# Reshaping a minibinder against a glutaredoxin family protein

The target, a glutaredoxin family protein from Actinomycetota, or possibly one domain of it: MIVTLYTRAGCHLCEIALGVIERVAAGRAEVELVDIDSDPRLLERYTVRVPVVAVDGREIAEYEIDAAQLDAALAGASDSPSGPTSTPQRSTTAPDGHR

The starting minibinder, 80 residues long: GPPVRLTRAKLRALIKLLKIAKREAPKRPRLAELVDRLDDIADRAEAALESEDEDEEPPAEINAEFNALFPEFRKELNKA

A model of the two together, with the target as the first chain:
Amino acid sequence: MIVTLYTRAGCHLCEIALGVIERVAAGRAEVELVDIDSDPRLLERYTVRVPVVAVDGREIAEYEIDAAQLDAALAGASDSPSGPTSTPQRSTTAPDGHR
Amino acid sequence: GPPVRLTRAKLRALIKLLKIAKREAPKRPRLAELVDRLDDIADRAEAALESEDEDEEPPAEINAEFNALFPEFRKELNKA
């Protein structure tokens, strides 16, 4: 499970968001920082929008995030992280009316 | 970096960012001035957009005004 922060140098709101992320994601997810100045496509997508926080590629917050918001997002996303080489979880078999 | 195309999608983001910046503006006079000018640009951009197309741009003059101010606004907003 990966929390991604789309950020740039000298961004005060980004520093605040990172502080929340580090506190809440510790021991629960890897944290990835993506510098939007490194790529023109990131700039086009994010230059008005930083900071943006995503969990496993799903954007969950823009500009501000609080601990409860991130905690809820991590809890919702945690249902299938298993070893680094695991295949995605398949559908479970449908029950045949047995409980 | 490259000029920002102030599309309908980015205009919504800008309006949200300006609300956040207004919380800090009373303490920071230059930020307050830039917020006021960007509010005016955002209002004119919103009024000029004629369709629901998320990629529609406002008139080039409005887009140019935005790009002239946004870098300084970002710098002021990011002063701690």

The site centers on two exposed loop residues of the target, Val48 and Tyr63. The acidic Glu44 lies near the first, and Glu62 and Glu64 flank the second. The binder's helix 1 runs across both, while its helix 3 meets Val48 and the target stretch from Arg8 to His12.

All structures and binding changes here are computed predictions, not measurements. Each candidate makes replacements in the binder that is the running best at the time.

## The ends of the binder

Is Pro3→Ser, at a loop position with no steady target contact, a help, a hindrance, or neither?

A hindrance, by prediction. Ser3 makes no steady contact either, and although the binder's Asn78 gains packing against target His12, the contacts do not explain the loss.

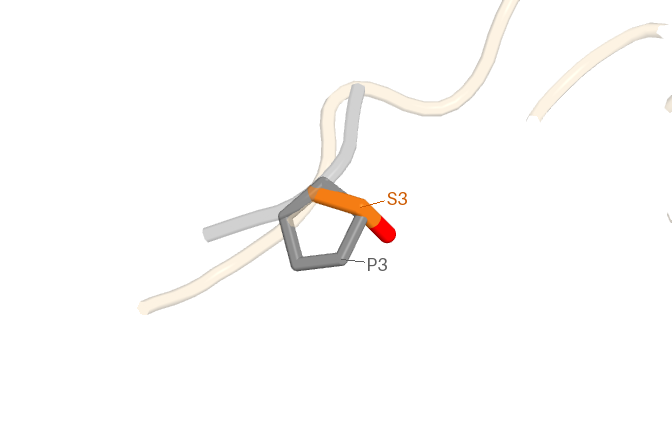
Pro3→Ser, with the old side chain gray and the new one orange; target residues are blue in close-ups, but none is near enough here. In every panel, a dashed line is a polar contact in that particular model; some don't hold up in repeat predictions, and the text doesn't count them.

Does Ala80→Lys, at a terminal residue that only grazes target His12, help or harm binding?

Neither, really, as modelled. Lys80 finds no lasting partner, which probably explains the indifference. The starting design remains the running best.

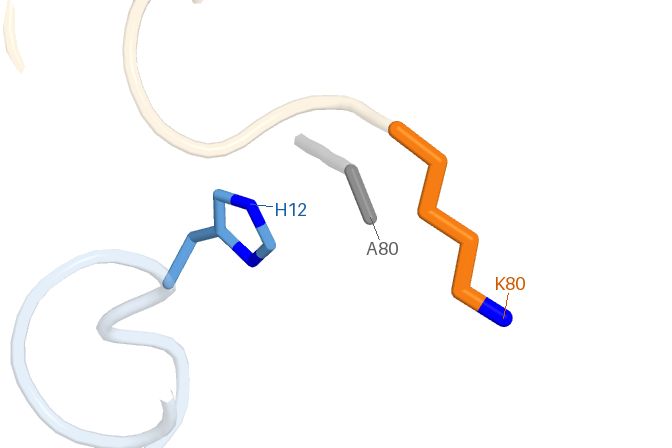
Ala80→Lys beside target His12.

## Against target Val48 and Tyr63

Phe70, in the binder's helix 3, rests against target Val48. Would Phe70→Trp hurt how the binder sticks?

No, it is predicted to help a great deal, and this candidate becomes the running best. Trp70 meets the same valine, and the binder's Asn78 gains packing against target His12. The larger ring system plausibly covers the nonpolar valine more fully.

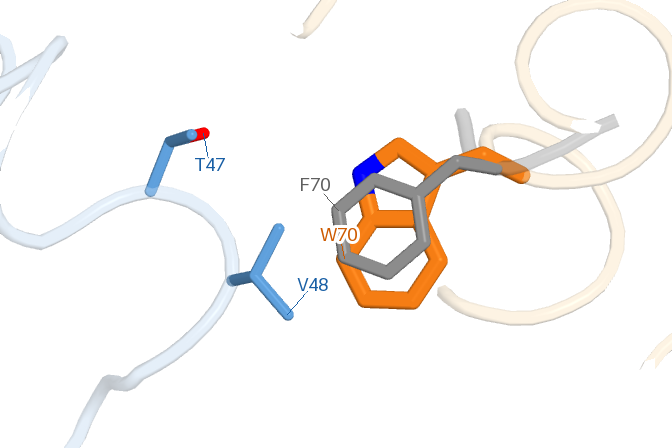
Phe70→Trp with target Thr47 and Val48.

The binder's Ala13 and Leu17 both touch target Tyr63, Ala13 also through a backbone hydrogen bond, while its Asn78 lies against target Gly10, Cys11 and His12 and bonds to the backbone there. Would Ala13→Leu + Leu17→Glu + Asn78→Gln make a stronger or a weaker candidate?

Far weaker, the prediction suggests, and it is set aside. No reliable bound arrangement emerges. Crowding at position 13 or a charge against the tyrosine ring could be responsible, but the three replacements cannot be separated.

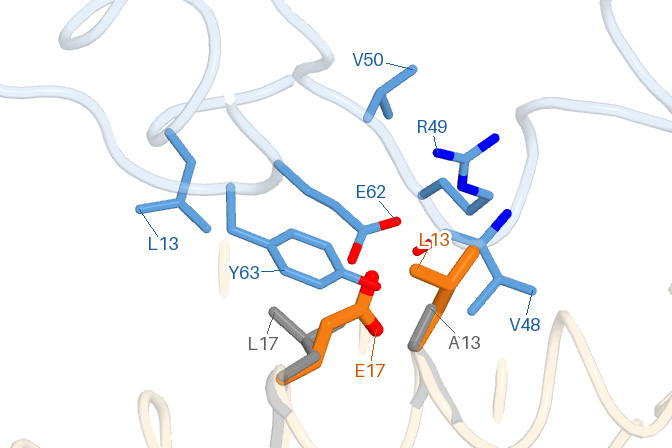
Ala13→Leu + Leu17→Glu, laid onto the earlier design's pose, near target Val48, Glu62 and Tyr63.

Is Trp70→Tyr, which changes the ring covering target Val48, an improvement or a regression?

A predicted regression, so tryptophan stays. Tyr70 still reaches the valine, but its smaller ring probably buries less nonpolar surface.

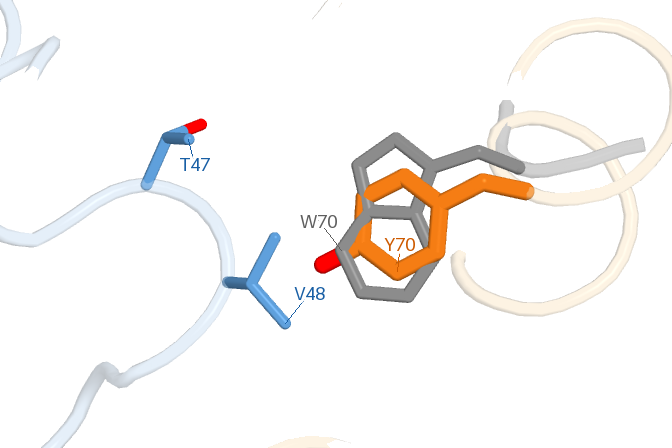
Trp70→Tyr with target Thr47 and Val48.

The binder's Ile20 sits against target Tyr63 and Glu64. What does Ile20→Arg do to affinity?

It lowers the expected affinity sharply, and the binder can no longer be placed with confidence. Despite the nearby glutamate, this spot seems to suit compact nonpolar packing better than a long, charged chain. Ile20 is kept.

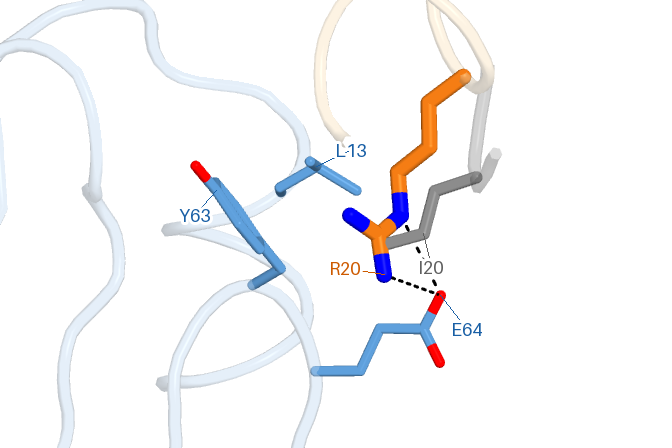
Ile20→Arg with target Leu13, Tyr63 and Glu64.

## From target Glu44 across to Tyr63

The binder's Lys10 forms a salt bridge and a hydrogen bond with target Glu44 and touches Val48. Its Ala13 meets target Tyr63, and its Arg74 lies against the like-charged target Arg8. What is the verdict on Lys10→His + Ala13→Ser + Arg74→Leu?

Neither help nor hindrance in the prediction, so the running best stands. His10 keeps the valine contact and the bond to the Glu44 backbone but loses the salt bridge. Ser13 adds a hydrogen bond to target Glu62, the binder's Lys16 loses its bond to that residue's backbone, and Leu74 has no steady partner. Gains and losses may cancel.

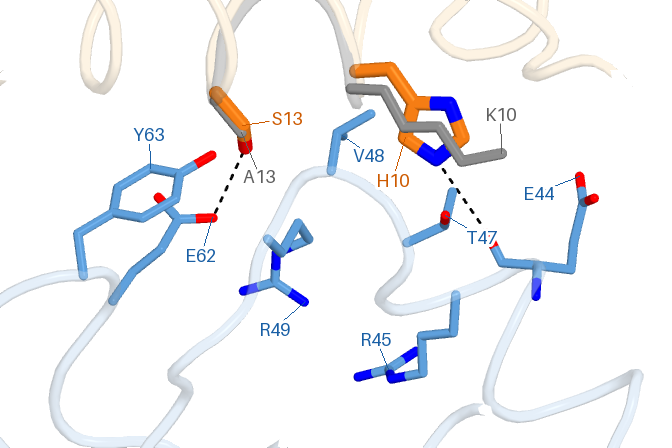
Lys10→His + Ala13→Ser with target Glu44, Val48, Glu62 and Tyr63.

Does Val4→Ile + Lys10→Asn + Arg74→Leu help or harm, given that the old residues touch target Thr47, Glu44 with Val48, and Arg8, respectively?

It harms predicted binding badly and is dropped. Ile4 touches target Thr47 and Val48, Asn10 keeps only Val48, and Leu74 is out of steady contact. Elsewhere, the binder's Pro2 leaves target Leu43, its Ala13 stops packing against Tyr63, and its Lys16 trades a hydrogen bond for packing at Glu62. Losing the hold on target Glu44 is one plausible cause, though no replacement is isolated.

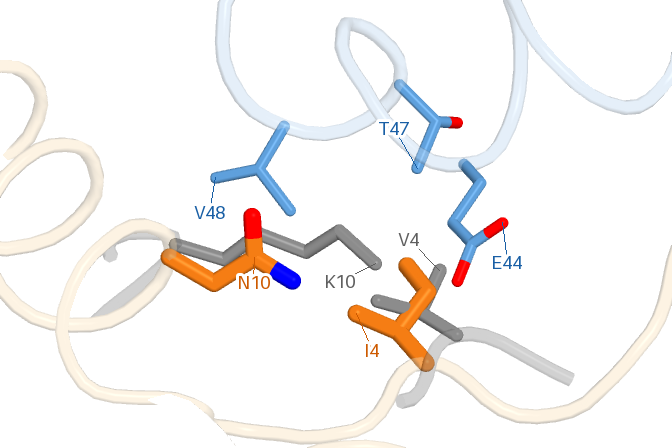
Val4→Ile + Lys10→Asn with target Glu44, Thr47 and Val48.

Would Leu17→Phe hurt, where the leucine leans on target Tyr63?

Yes, it is predicted to hurt severely, and Leu17 stays. There is no dependable pose from which to read contacts, but a rigid aromatic ring may simply not fit the space beside the tyrosine.

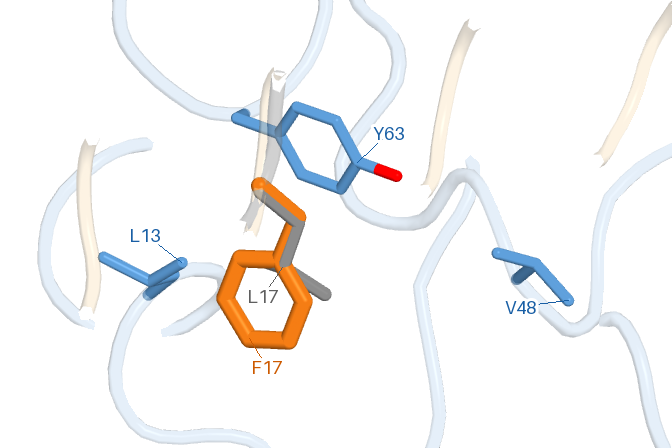
Leu17→Phe, laid onto the earlier design's pose, with target Leu13, Val48 and Tyr63.

The binder's Ala13 touches target Tyr63 and makes a backbone hydrogen bond to it. Is Ala13→Ser alone a stronger or a weaker candidate?

Stronger, as computed, and it becomes the running best. Ser13 keeps both interactions and adds a hydrogen bond to target Glu62, so its hydroxyl seems to gain a partner for little added bulk. This suggests that Lys10→His + Arg74→Leu together offset its benefit earlier.

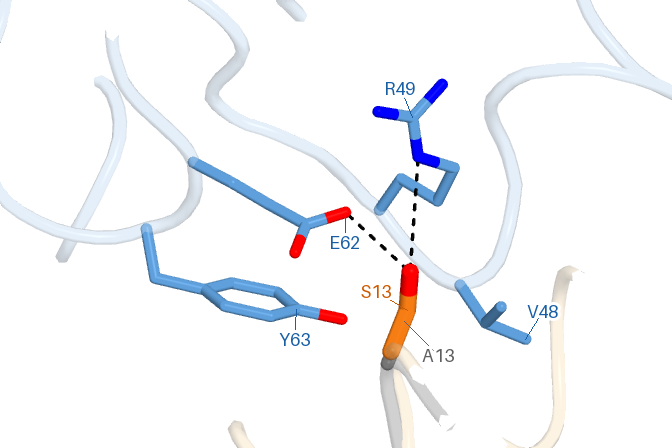
Ala13→Ser with target Val48, Arg49, Glu62 and Tyr63.

Is Trp70→Val, again at the contact with target Val48, an improvement or a regression over the running best?

A large predicted regression, so it is not kept. Val70 hardly reaches the target valine, and the binder's Lys10 loses its packing against target Glu44. Together with phenylalanine and tyrosine, this points to a need for tryptophan's reach and breadth.

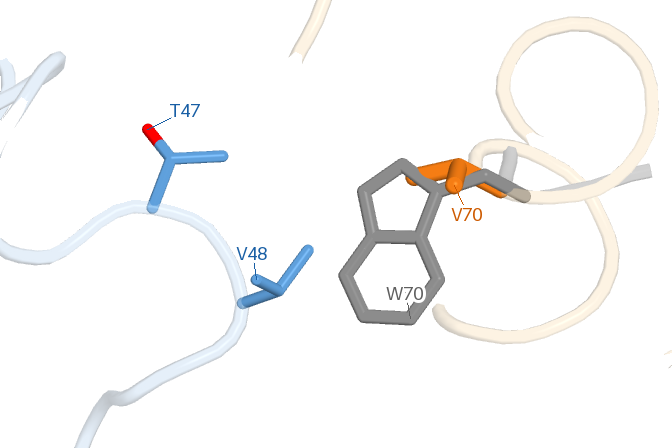
Trp70→Val with target Thr47 and Val48.

The binder's Val4 now nestles against target Thr47 and Val48. What does Val4→Met do to affinity?

It lowers the modelled affinity greatly, and Val4 remains. Met4 touches the same pair, but the binder's Pro2 comes away from target Leu43, as it does in the candidate carrying Ile4. A larger side chain here may displace the binder's opening loop.

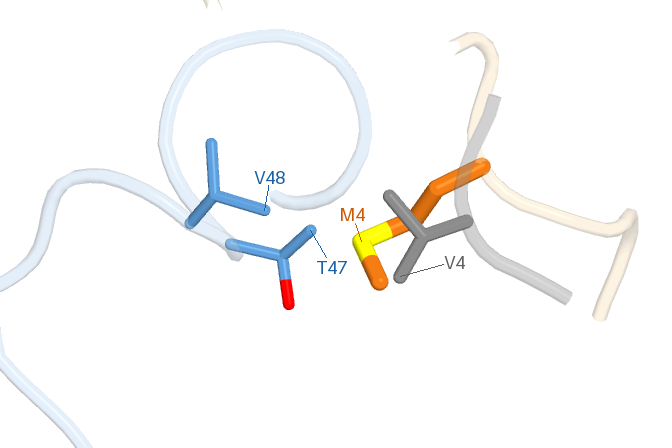
Val4→Met with target Thr47 and Val48.

## Along the binder's helix 1

The binder's Leu14 just brushes target Tyr63, its Ile20 contacts Tyr63 and Glu64, and its Arg23 forms a salt bridge with Glu64. Is Leu14→Tyr + Ile20→Tyr + Arg23→Asn a help or a hindrance?

A major hindrance, by prediction, and it is discarded. The bound arrangement becomes uncertain. Two bulky rings and the removal of a positive charge could each contribute.

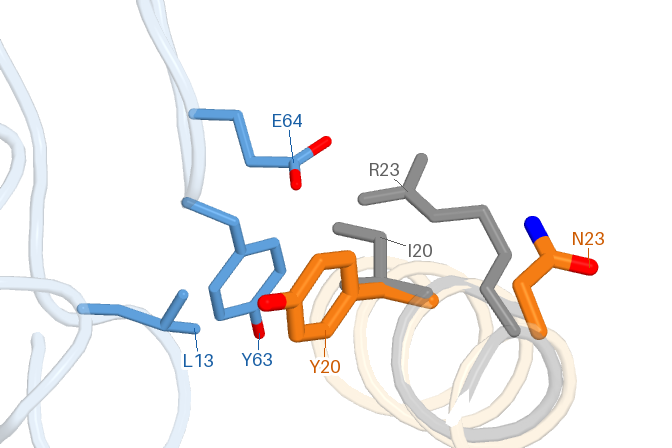
Ile20→Tyr + Arg23→Asn, laid onto the earlier design's pose, with target Leu13, Tyr63 and Glu64.

Does Ile15→His + Glu24→Tyr + Pro26→Val, at three positions without steady target contact, help or harm?

It helps predicted binding, and all three replacements enter the running best. Tyr24 reaches target Leu13, while His15 and Val26 stay off the interface. The new nonpolar contact may matter, as may removing a helix proline or a negative charge near an acidic surface, but the credit cannot be divided.

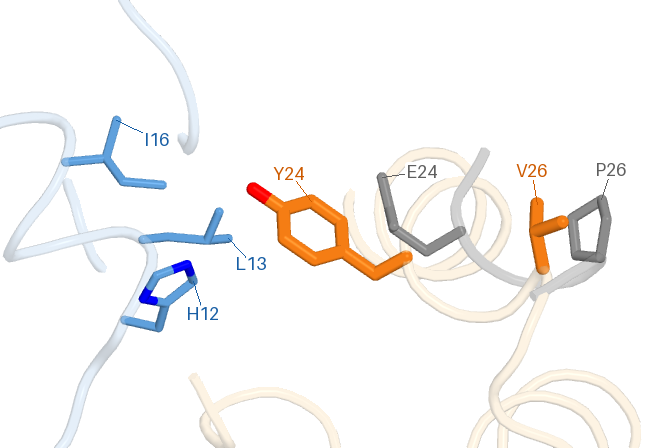
Glu24→Tyr + Pro26→Val with target His12, Leu13 and Ile16.

Would Ser13→Asp hurt, given that the serine bonds to target Glu62 and both bonds to and touches Tyr63?

Yes, it is expected to hurt a great deal, so Ser13 stays. Asp13 keeps the backbone bond, but loses Glu62 and packs against target Val48 and Arg49 in place of Tyr63. The binder's Val4 loses both its contacts and its Lys16 leaves Tyr63, although its Tyr24 gains a hydrogen bond to target Glu64. Repulsion between the aspartate and Glu62 is a likely cause.

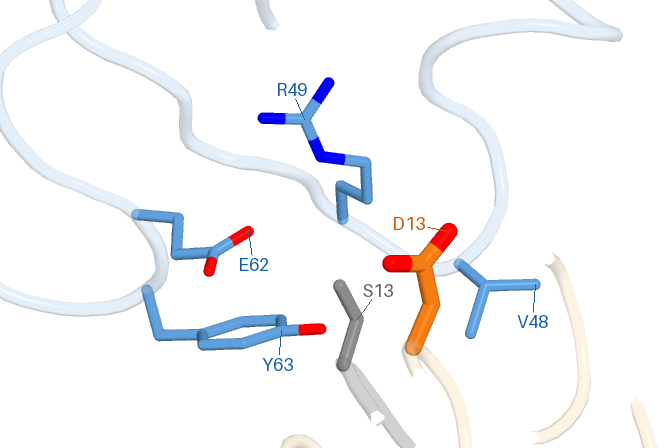
Ser13→Asp with target Val48, Arg49, Glu62 and Tyr63.

Is Leu17→Ile, at the leucine resting on target Tyr63, an improvement or a regression?

A large regression in predicted binding, so Leu17 is retained. Ile17 still touches the tyrosine, and the binder's Tyr24 and Leu77 gain contacts with target Glu64 and Leu13, respectively. However, its Lys10 loses the bond to the target's Glu44 backbone, its Ser13 loses packing against Tyr63, and its Ile20 leaves Glu64. Branching closer to the backbone probably changes how the helix sits.

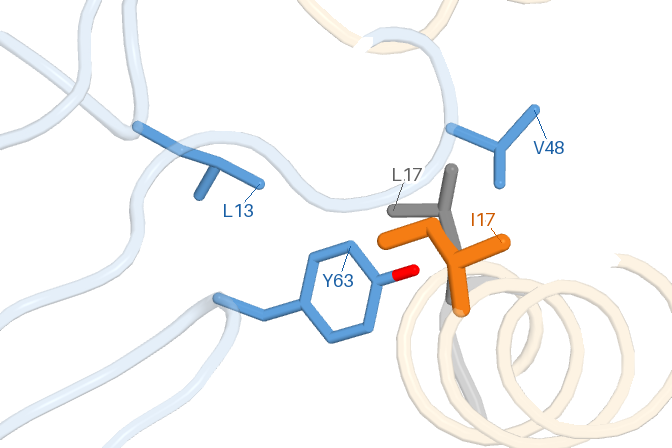
Leu17→Ile with target Leu13, Val48 and Tyr63.

## The whole interface

The best design overall carries Ala13→Ser + Ile15→His + Glu24→Tyr + Pro26→Val + Phe70→Trp. Its interface is modelled with confidence, and it is predicted to bind far better than the start.

Its sequence: GPPVRLTRAKLRSLHKLLKIAKRYAVKRPRLAELVDRLDDIADRAEAALESEDEDEEPPAEINAEFNALWPEFRKELNKA

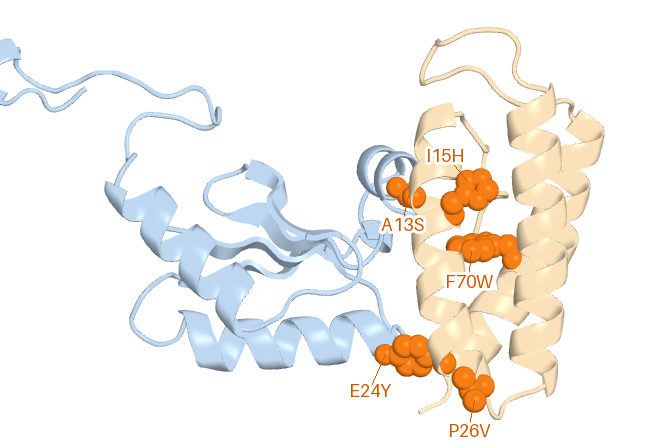
The final complex, with the target pale blue, the binder pale orange and side chains that differ from the start as orange spheres.

What does this target want from a binder?

The predictions favor closely fitted nonpolar cover for target Val48 and Tyr63: a broad Trp70 and a compact Val4 for the first, Leu17 and Ile20 for the second. They also favor a small, neutral hydrogen-bond donor, Ser13, beside target Glu62.

Around this core, the best design pairs its Arg5 and Lys10 with target Glu44, its Lys16 with Glu62, and its Arg23 with Glu64. Its Asn78 bonds to the target backbone at Gly10 and His12, and its Tyr24 touches target Leu13, though none of these outer contacts is tested alone.

The predictions argue against aspartate at binder position 13, arginine at 20, a smaller side chain at 70, methionine at 4 and serine in place of Pro3. At position 17 they reject even isoleucine and phenylalanine, which suggests that a side chain there needs a matching shape as well as nonpolar character.